# Fitting a nanobody to a helical face of ribosomal protein S23

The surface covered by this nanobody lay across the helices of bacterial 30S ribosomal protein S23. It mixed hydrophobic side chains, among them leucines and a tyrosine, with threonines and charged residues.

Target sequence: MNVKVIKSYRDLIVWQKAHALGKKVIEICSKFPNIEEARIIKKQFIRAATSIPANIAEGYGGNKGRVFQNSLTIARRETTETDYWLLLSYELGYISHVSIKIFID

Starting nanobody sequence: EVQLVESGGGLVKPGGSLRLSCAASGFTFSLSAMAWFRQAPGKEREFVSKIAIIGIIEYADSVKGRFTISRDNAKNSLYLQMNSLRAEDTAVYYCARDIVSRRSSSLIWGQGTLVTVSS

Here is the predicted structure of the unmutated complex.
Amino acid sequence: MNVKVIKSYRDLIVWQKAHALGKKVIEICSKFPNIEEARIIKKQFIRAATSIPANIAEGYGGNKGRVFQNSLTIARRETTETDYWLLLSYELGYISHVSIKIFID
Amino acid sequence: EVQLVESGGGLVKPGGSLRLSCAASGFTFSLSAMAWFRQAPGKEREFVSKIAIIGIIEYADSVKGRFTISRDNAKNSLYLQMNSLRAEDTAVYYCARDIVSRRSSSLIWGQGTLVTVSS
Repeated sequence: MNVKVIKSYRDLIVWQKAHALGKKVIEICSKFPNIEEARIIKKQFIRAATSIPANIAEGYGGNKGRVFQNSLTIARRETTETDYWLLLSYELGYISHVSIKIFID
Repeated sequence: EVQLVESGGGLVKPGGSLRLSCAASGFTFSLSAMAWFRQAPGKEREFVSKIAIIGIIEYADSVKGRFTISRDNAKNSLYLQMNSLRAEDTAVYYCARDIVSRRSSSLIWGQGTLVTVSS
């Protein structure tokens, strides 16, 4: 009998995927052109992406119930926002066709 | 023309499994967030699961641990693996393209596939 014991937010698969995503976003943003518009977009993109695992971790540390559900709701909204900044960055040409395929692989 | 065609529904006993598929065409599937919704007789359509463009997955609490959403971008296909099925899972299941924007609320729906869980 194999029982998976969750001892920390780091054991949550959803957190692990969100954490890896945050790193990938920072990496792809390092390739953005050095212009003001791209820096503004990069700030929003990185903020949204890194907020996902941060809110999962914060919610896990609180009492399960209202605090945990509120943090998960925020993480879901940040996921949608991260999708938005990815699409905008691609449409503006800050992410190449090759890079976006690798990113979403 | 955007098309979403669901398949894999049917009659299954409680505790059984089904795998739903959704074949998508007419849009860039890999750059779309995709979702499953369901509608039981006499009830409003309810959220089941979503997979974001970035790969983060959501489940409704009622299906978490039993259902698994997945996608195959090479085949333009979305899947829902449904395990440990219960009578309350009986519904028409819809594939949906979720328009990613806080300024847009548009969803494009498939035709639906009926899942019946009955003894």

All structures and outcomes here were computed, by predicting each complex and assessing its interface, and none was measured. Residues are numbered sequentially along each chain, with no antibody numbering scheme.

At the start, the binder's CDR2 loop made most of the contacts. Its Ile53 and Ile54 hydrogen-bonded through their backbones to target Asp83, while Ile56 rested against target Lys17, Ala18 and Thr79. Binder Lys50 hydrogen-bonded to target Thr80, and Glu58 formed a salt bridge with target Arg76. In the other loops, Leu31 of CDR1 lay against target Tyr90 and Ile100, and Arg102 of CDR3 paired with target Glu81. This design was the first running best, and all mutations below were in the binder.

## Variant 1

Mutating Ile56 to Leu and Val100 to Phe sent computed binding sharply down. Ile56 had fitted against target Lys17, Ala18 and Thr79, and Val100 in CDR3 against target Asp83. Leucine moves a side-chain branch and phenylalanine adds bulk, but no reliable pose emerged to show which mattered.

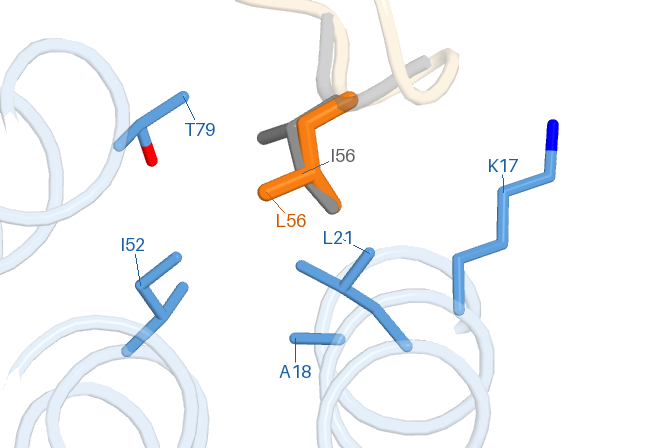
Ile56 to Leu, overlaid on the earlier pose near target Lys17, Ala18 and Thr79, with the old side chain gray, the new one orange and target residues blue. These views use one predicted model apiece and draw its polar contacts as dashes; the text goes by what most predictions agree on, which may be fewer bonds.

## Variant 2

Glu58 to Asp with Val100 to Pro gave a large predicted loss. Aspartate is shorter than the glutamate that had reached target Arg76, and proline constrains the backbone where valine had touched target Asp83. The binder's placement became uncertain, so neither mutation could be blamed individually.

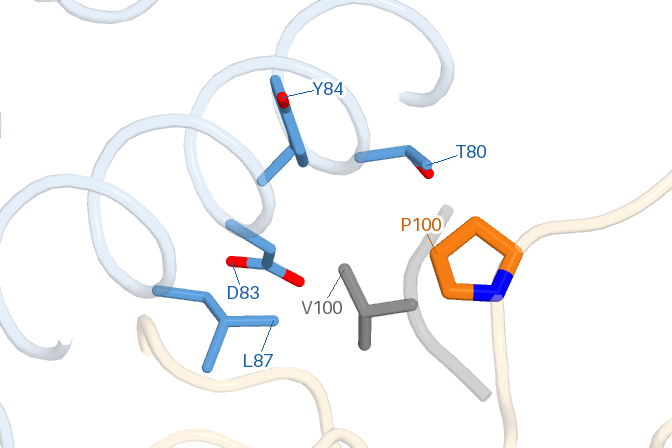
Val100 to Pro beside target Thr80, Asp83, Tyr84 and Leu87.

## Variant 3

With Ser30 to Lys, Leu31 to Phe and Ile53 to Leu, computed binding fell steeply. Ser30 had only grazed target Ile104, whereas Leu31 had packed against target Tyr90 and Ile100, and Ile53 against target Asp83 and Leu87. The new shapes may have fitted poorly, although the model was too uncertain to confirm this.

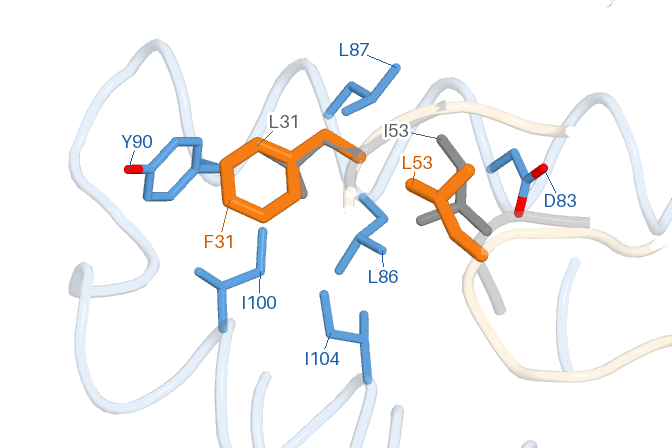
Ile53 to Leu and Leu31 to Phe, overlaid on the earlier pose near target Asp83, Leu87, Tyr90 and Ile100.

## Variant 4

Ile56 to Tyr and Val100 to Thr produced a heavy predicted loss. A large ring replaced the isoleucine beside target Ala18 and Thr79, and a hydroxyl replaced a methyl group on the residue beside target Asp83. No dependable pose resulted. As in variant 1, position 56 may have been sensitive to shape, but position 100 changed both times too.

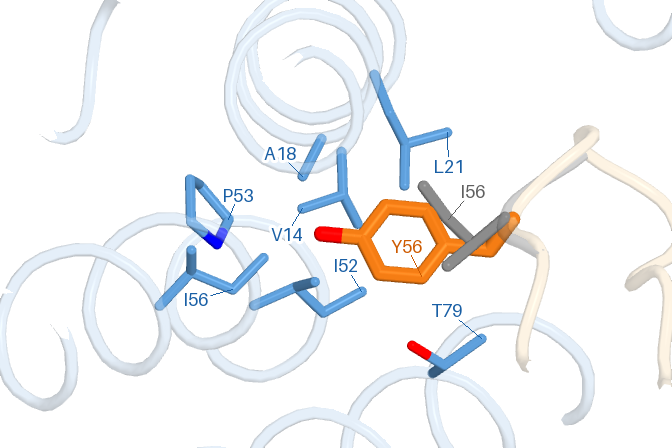
Ile56 to Tyr, overlaid on the earlier pose near target Val14, Ala18, Leu21 and Thr79.

## Variant 5

Combining Ile54 to His, Glu58 to Gln and Val100 to Tyr drove computed binding far down. Histidine brought polarity where Ile54 had contacted target Leu21, Thr79, Thr82 and Asp83. Glutamine removed the charge that had paired with target Arg76, and tyrosine enlarged the side chain next to target Asp83. Any of these could have contributed, and the binder could not be placed confidently.

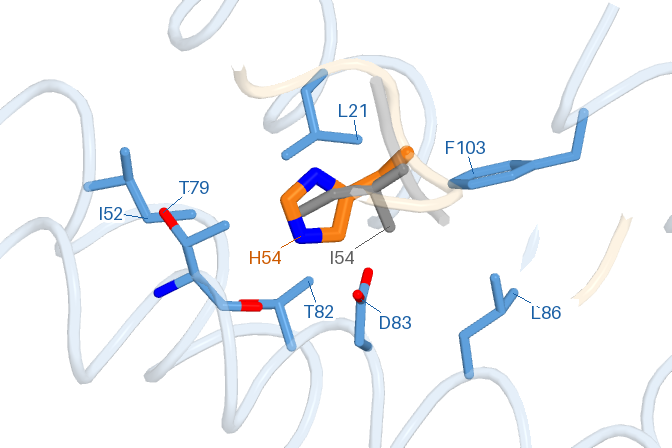
Ile54 to His, overlaid on the earlier pose near target Leu21, Thr79, Thr82 and Asp83.

## Variant 6

Asp98 to Glu and Ser105 to Arg brought a predicted gain. Neither CDR3 position held a steady target contact before or after, although binder Ile56 now also reached target Leu21. An indirect effect on loop shape was possible, but contacts at the mutated positions did not explain the gain. Both mutations were carried forward in the running best.

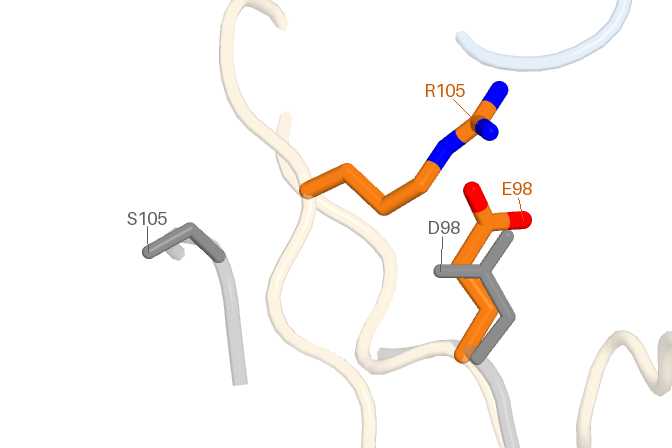
Ser105 to Arg and Asp98 to Glu, with no target residue near enough to draw.

## Variant 7

After Ala52 to Ser, Ile54 to Thr and Ile57 to Thr, computed binding dropped far below the running best. The binder adopted a different pose, with Ser52 hydrogen-bonding to the backbone of target Leu92 and Thr54 just brushing that residue. Position 54 lost its packing around target Leu21 and its backbone bond to target Asp83, while position 57 still made no steady contact. Making CDR2 more polar may have undermined its original seating.

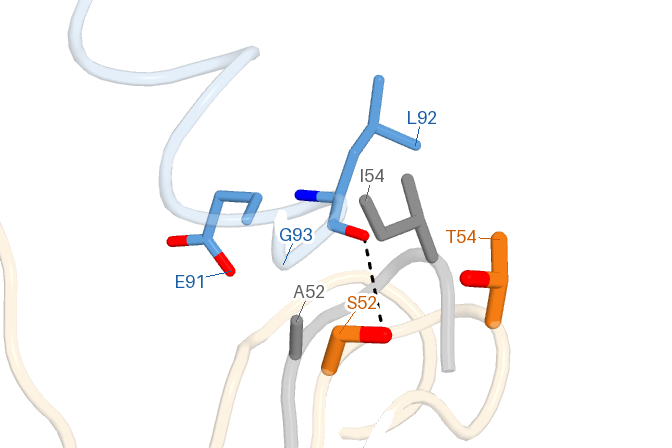
Ile54 to Thr and Ala52 to Ser near target Glu91, Leu92 and Gly93, with the old binder overlaid on the new pose.

## Variant 8

Ser30 to Met, Ile54 to Val and Glu58 to Tyr raised computed binding. Tyr58 gave up the salt bridge to target Arg76, but lay against target Ala75, Arg76 and Thr79 and hydrogen-bonded to Thr79 and the Ala75 backbone. A tyrosine can cover an arginine with its ring while its hydroxyl meets nearby polar groups, which plausibly suited this patch.

The smaller Val54 kept the backbone bond to target Asp83 but no longer packed against target Thr79, and Met30 reached target Lys101. Elsewhere, binder Asp61 gained a hydrogen bond to target Gln69 and Ile53 met target Ile104, while Val100 left target Asp83. All three mutations entered the running best, their separate contributions unknown.

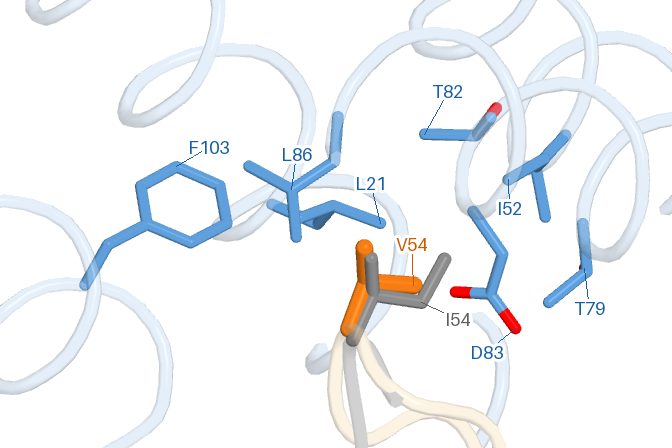
Ile54 to Val among target Leu21, Thr79, Thr82 and Asp83.

## Variant 9

Ala52 to Arg, Ile53 to Pro and Ser101 to Tyr caused a large predicted loss. Proline lacks an amide hydrogen, so it may have broken the backbone bond from position 53 to target Asp83. The other mutations added bulk where Ala52 had skimmed target Thr79 and Asp83, and Ser101 target Tyr84. Without a trustworthy pose, the cause stayed unresolved.

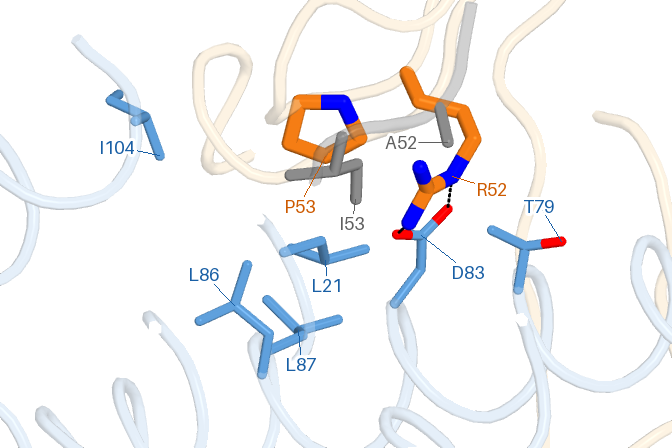
Ile53 to Pro and Ala52 to Arg near target Thr79, Asp83, Leu87 and Ile104.

## Variant 10

Pairing Ala52 to Ser with Tyr58 to Glu lowered computed binding greatly. Ser52, like alanine, scarcely touched the target. Glu58 recovered the salt bridge to target Arg76 but lost tyrosine's contacts with target Ala75 and Thr79, and the bond from binder Asp61 to target Gln69 disappeared. This suggested that the charge pair was a poor substitute for tyrosine's broader fit, though serine could also have contributed.

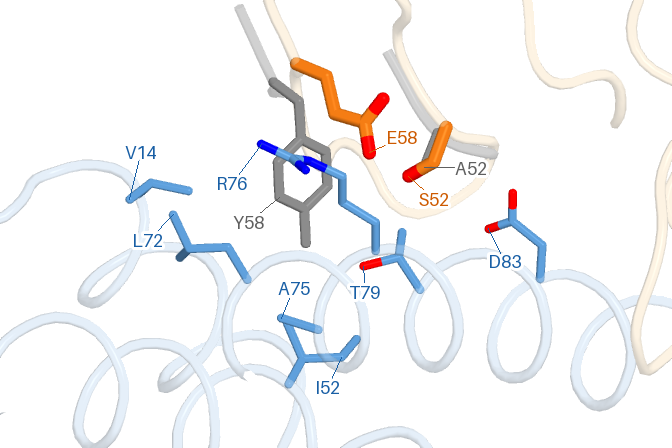
Tyr58 to Glu and Ala52 to Ser beside target Ala75, Arg76, Thr79 and Asp83.

## Variant 11

Ala52 to Gly, Ser101 to Thr and Arg102 to Lys led to a steep predicted loss. In the running best, Arg102 lay against target Tyr84 and Trp85, whereas lysine formed a salt bridge with target Glu81. Gly52 and Thr101 made only glancing contacts, and binder Val54 stopped packing against target Asp83. Lost aromatic contact or a more flexible CDR2 might have outweighed the new charge pair.

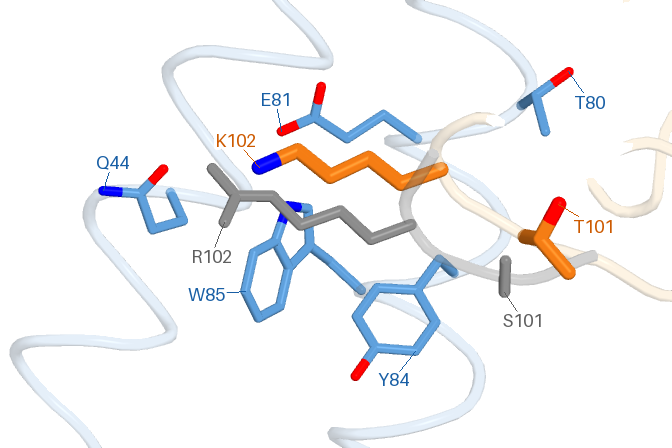
Arg102 to Lys and Ser101 to Thr near target Thr80, Glu81, Tyr84 and Trp85.

## Variant 12

Changing Ile53 to His, Ile56 to Val and Tyr58 to Leu took computed binding far down. Histidine put a polar ring where isoleucine had met target Leu87 and Ile104, and valine shortened a side chain that had reached target Leu21. Leucine lacked tyrosine's hydroxyl for bonding to target Ala75 and Thr79. These remained possible causes only, because the predicted placement was unreliable.

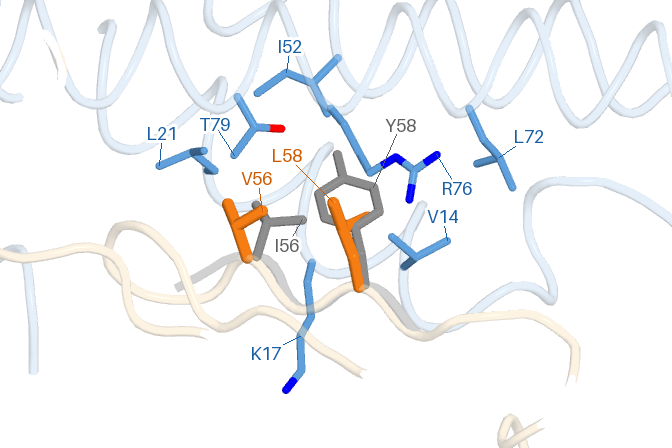
Tyr58 to Leu and Ile56 to Val, overlaid on the earlier pose near target Lys17, Leu21, Arg76 and Thr79.

## Variant 13

Met30 to Ser, Val100 to Pro and Arg102 to Pro yielded a predicted gain. Val100 had contacted target Thr80 and Tyr84, and Pro100 extended this to target Asp83 and Leu87. Pro102 kept contact with target Tyr84 but not Trp85. Binder Glu98 now hydrogen-bonded to target Thr80, so the prolines may have held CDR3 in a shape that suited the helix.

Ser30 gave up methionine's contact with target Lys101, and packing shifted elsewhere. Binder Leu31 left target Leu87 and took over target Ile104 from Ile53, Lys50 met target Arg76, and Val54 lost its packing against target Asp83. All three mutations joined the running best. Pro100 had also appeared in variant 2, a reminder that a losing combination does not rule out each of its parts.

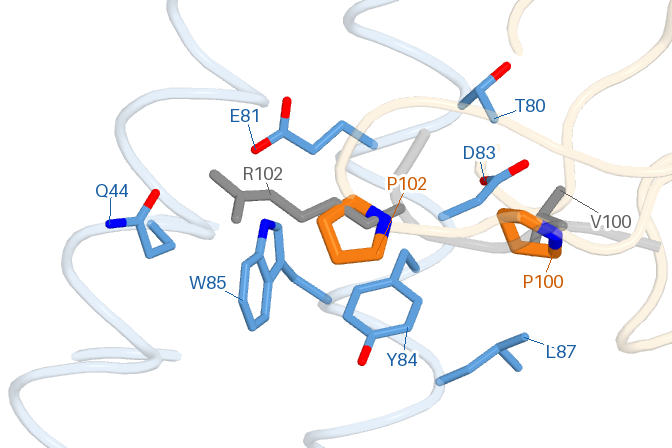
Val100 to Pro and Arg102 to Pro beside target Thr80, Asp83, Tyr84 and Leu87.

## Variant 14

With Ile53 to Thr, Val54 to Phe and Ser104 to Thr, computed binding went down sharply. Phe54 touched more of the target than valine had, including Thr82 and Leu86, but the backbone bonds from positions 53 and 54 to target Asp83 were gone. Thr53 made its own hydrogen bond to that aspartate and lost target Leu87. In CDR3, Thr104 made no steady contact, Pro100 left target Thr80, and Arg105 approached the similarly charged target Arg76. The bulky ring may have displaced CDR2, although it was not tested alone.

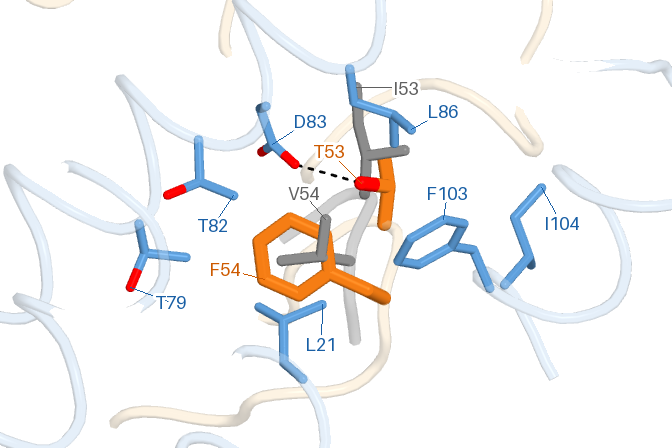
Val54 to Phe and Ile53 to Thr among target Leu21, Thr82, Asp83 and Leu86.

## Variant 15

Reverting Val54 to Ile, Tyr58 to Glu and Pro102 to Arg gave a large predicted loss. Ile54 added packing against target Thr79 and Thr82, while Glu58 and Arg102 formed salt bridges with target Arg76 and Glu81, respectively. However, tyrosine's hydrogen bonds vanished, binder Phe47 and Lys50 came away from target Arg76, and Asp61 no longer packed against target Gln69. The charge pairs apparently did not compensate.

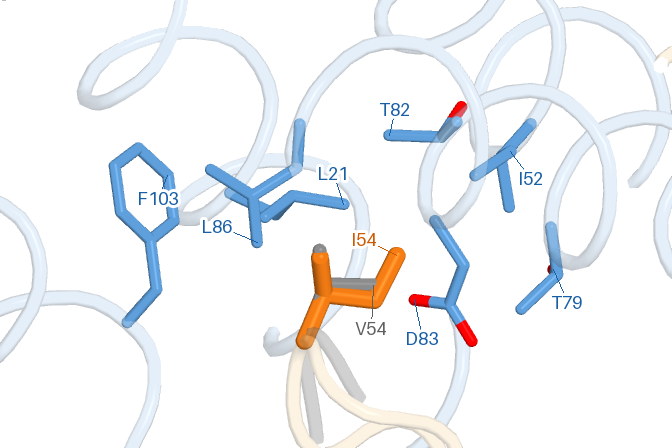
Val54 to Ile near target Leu21, Thr79, Thr82 and Asp83.

## Variant 16

Val54 to Ile, Tyr58 to Glu and Glu98 to Asp cut computed binding severely. Positions 54 and 58 behaved as in variant 15, with binder Phe47 and Lys50 again leaving target Arg76. Binder Ile56 also lost target Leu21. Asp98 lacked glutamate's hydrogen bond to target Thr80, probably because it was too short to reach.

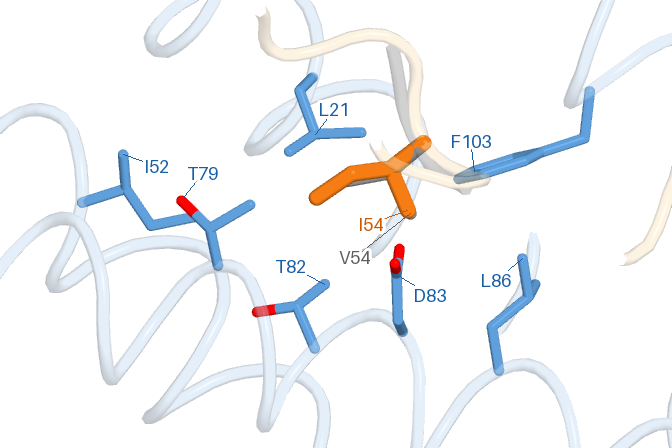
Val54 to Ile with target Leu21, Thr79, Thr82 and Leu86.

## Variant 17

Leu31 to Met together with Tyr58 to Glu resulted in a heavy predicted loss. Leu31 had nestled against target Tyr90, Ile100 and Ile104, and Tyr58 against target Ala75, Arg76 and Thr79. The new complex was too uncertain to interpret. Every variant that removed Tyr58 fared much worse, though each also carried other mutations.

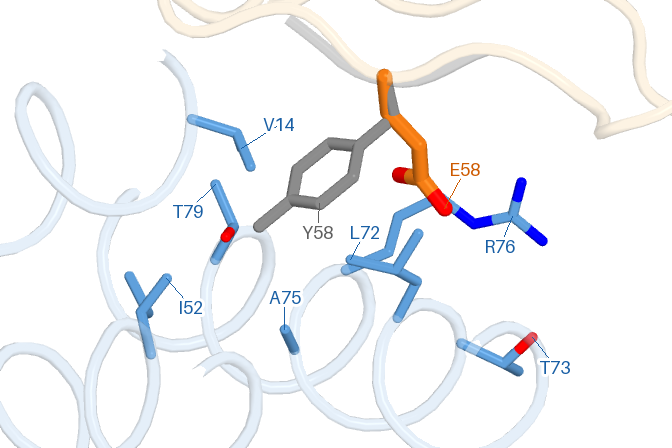
Tyr58 to Glu, overlaid on the earlier pose near target Ala75, Arg76 and Thr79.

## The overall best and what this target wants

Variant 13 was the overall best, with a confidently modelled interface and computed binding far above the start. It carried Ile54 to Val, Glu58 to Tyr, Asp98 to Glu, Val100 to Pro, Arg102 to Pro and Ser105 to Arg.

Final nanobody sequence: EVQLVESGGGLVKPGGSLRLSCAASGFTFSLSAMAWFRQAPGKEREFVSKIAIVGIIYYADSVKGRFTISRDNAKNSLYLQMNSLRAEDTAVYYCAREIPSPRSRSLIWGQGTLVTVSS

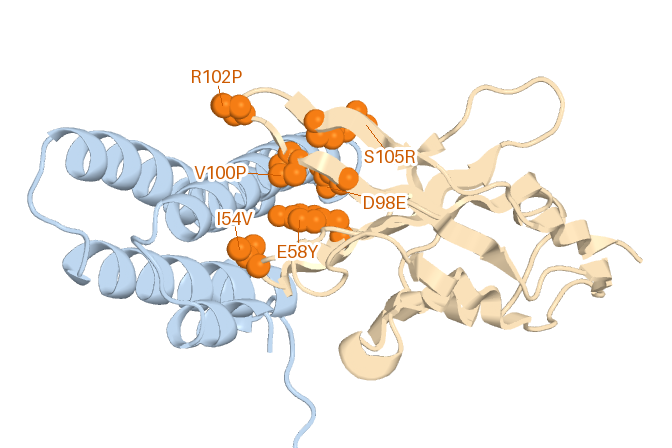
The whole final complex, with the target pale blue, the binder pale orange and side chains that differ from the start as orange spheres.

The predictions favored an aliphatic CDR2, with binder Ile53 and Val54 offering their backbones to target Asp83, and Val54 and Ile56 covering target Leu21. At position 58 they favored tyrosine, which combined packing against target Arg76 with hydrogen bonds to target Ala75 and Thr79. In CDR3, they favored compact prolines at 100 and 102 against target Tyr84. Around this core, hydrophobic Leu31 covered target Tyr90, long polar Lys50 and Glu98 reached target Thr80, and framework Phe47 and Asp61 met target Arg76 and Gln69, respectively.

The predictions disfavored combinations that put polar or bulky side chains at binder positions 53, 54 or 56, placed proline at 53, or traded packing at 58 or 102 for salt bridges. Because mutations always came in groups, these preferences were better supported for the combinations than for any single residue.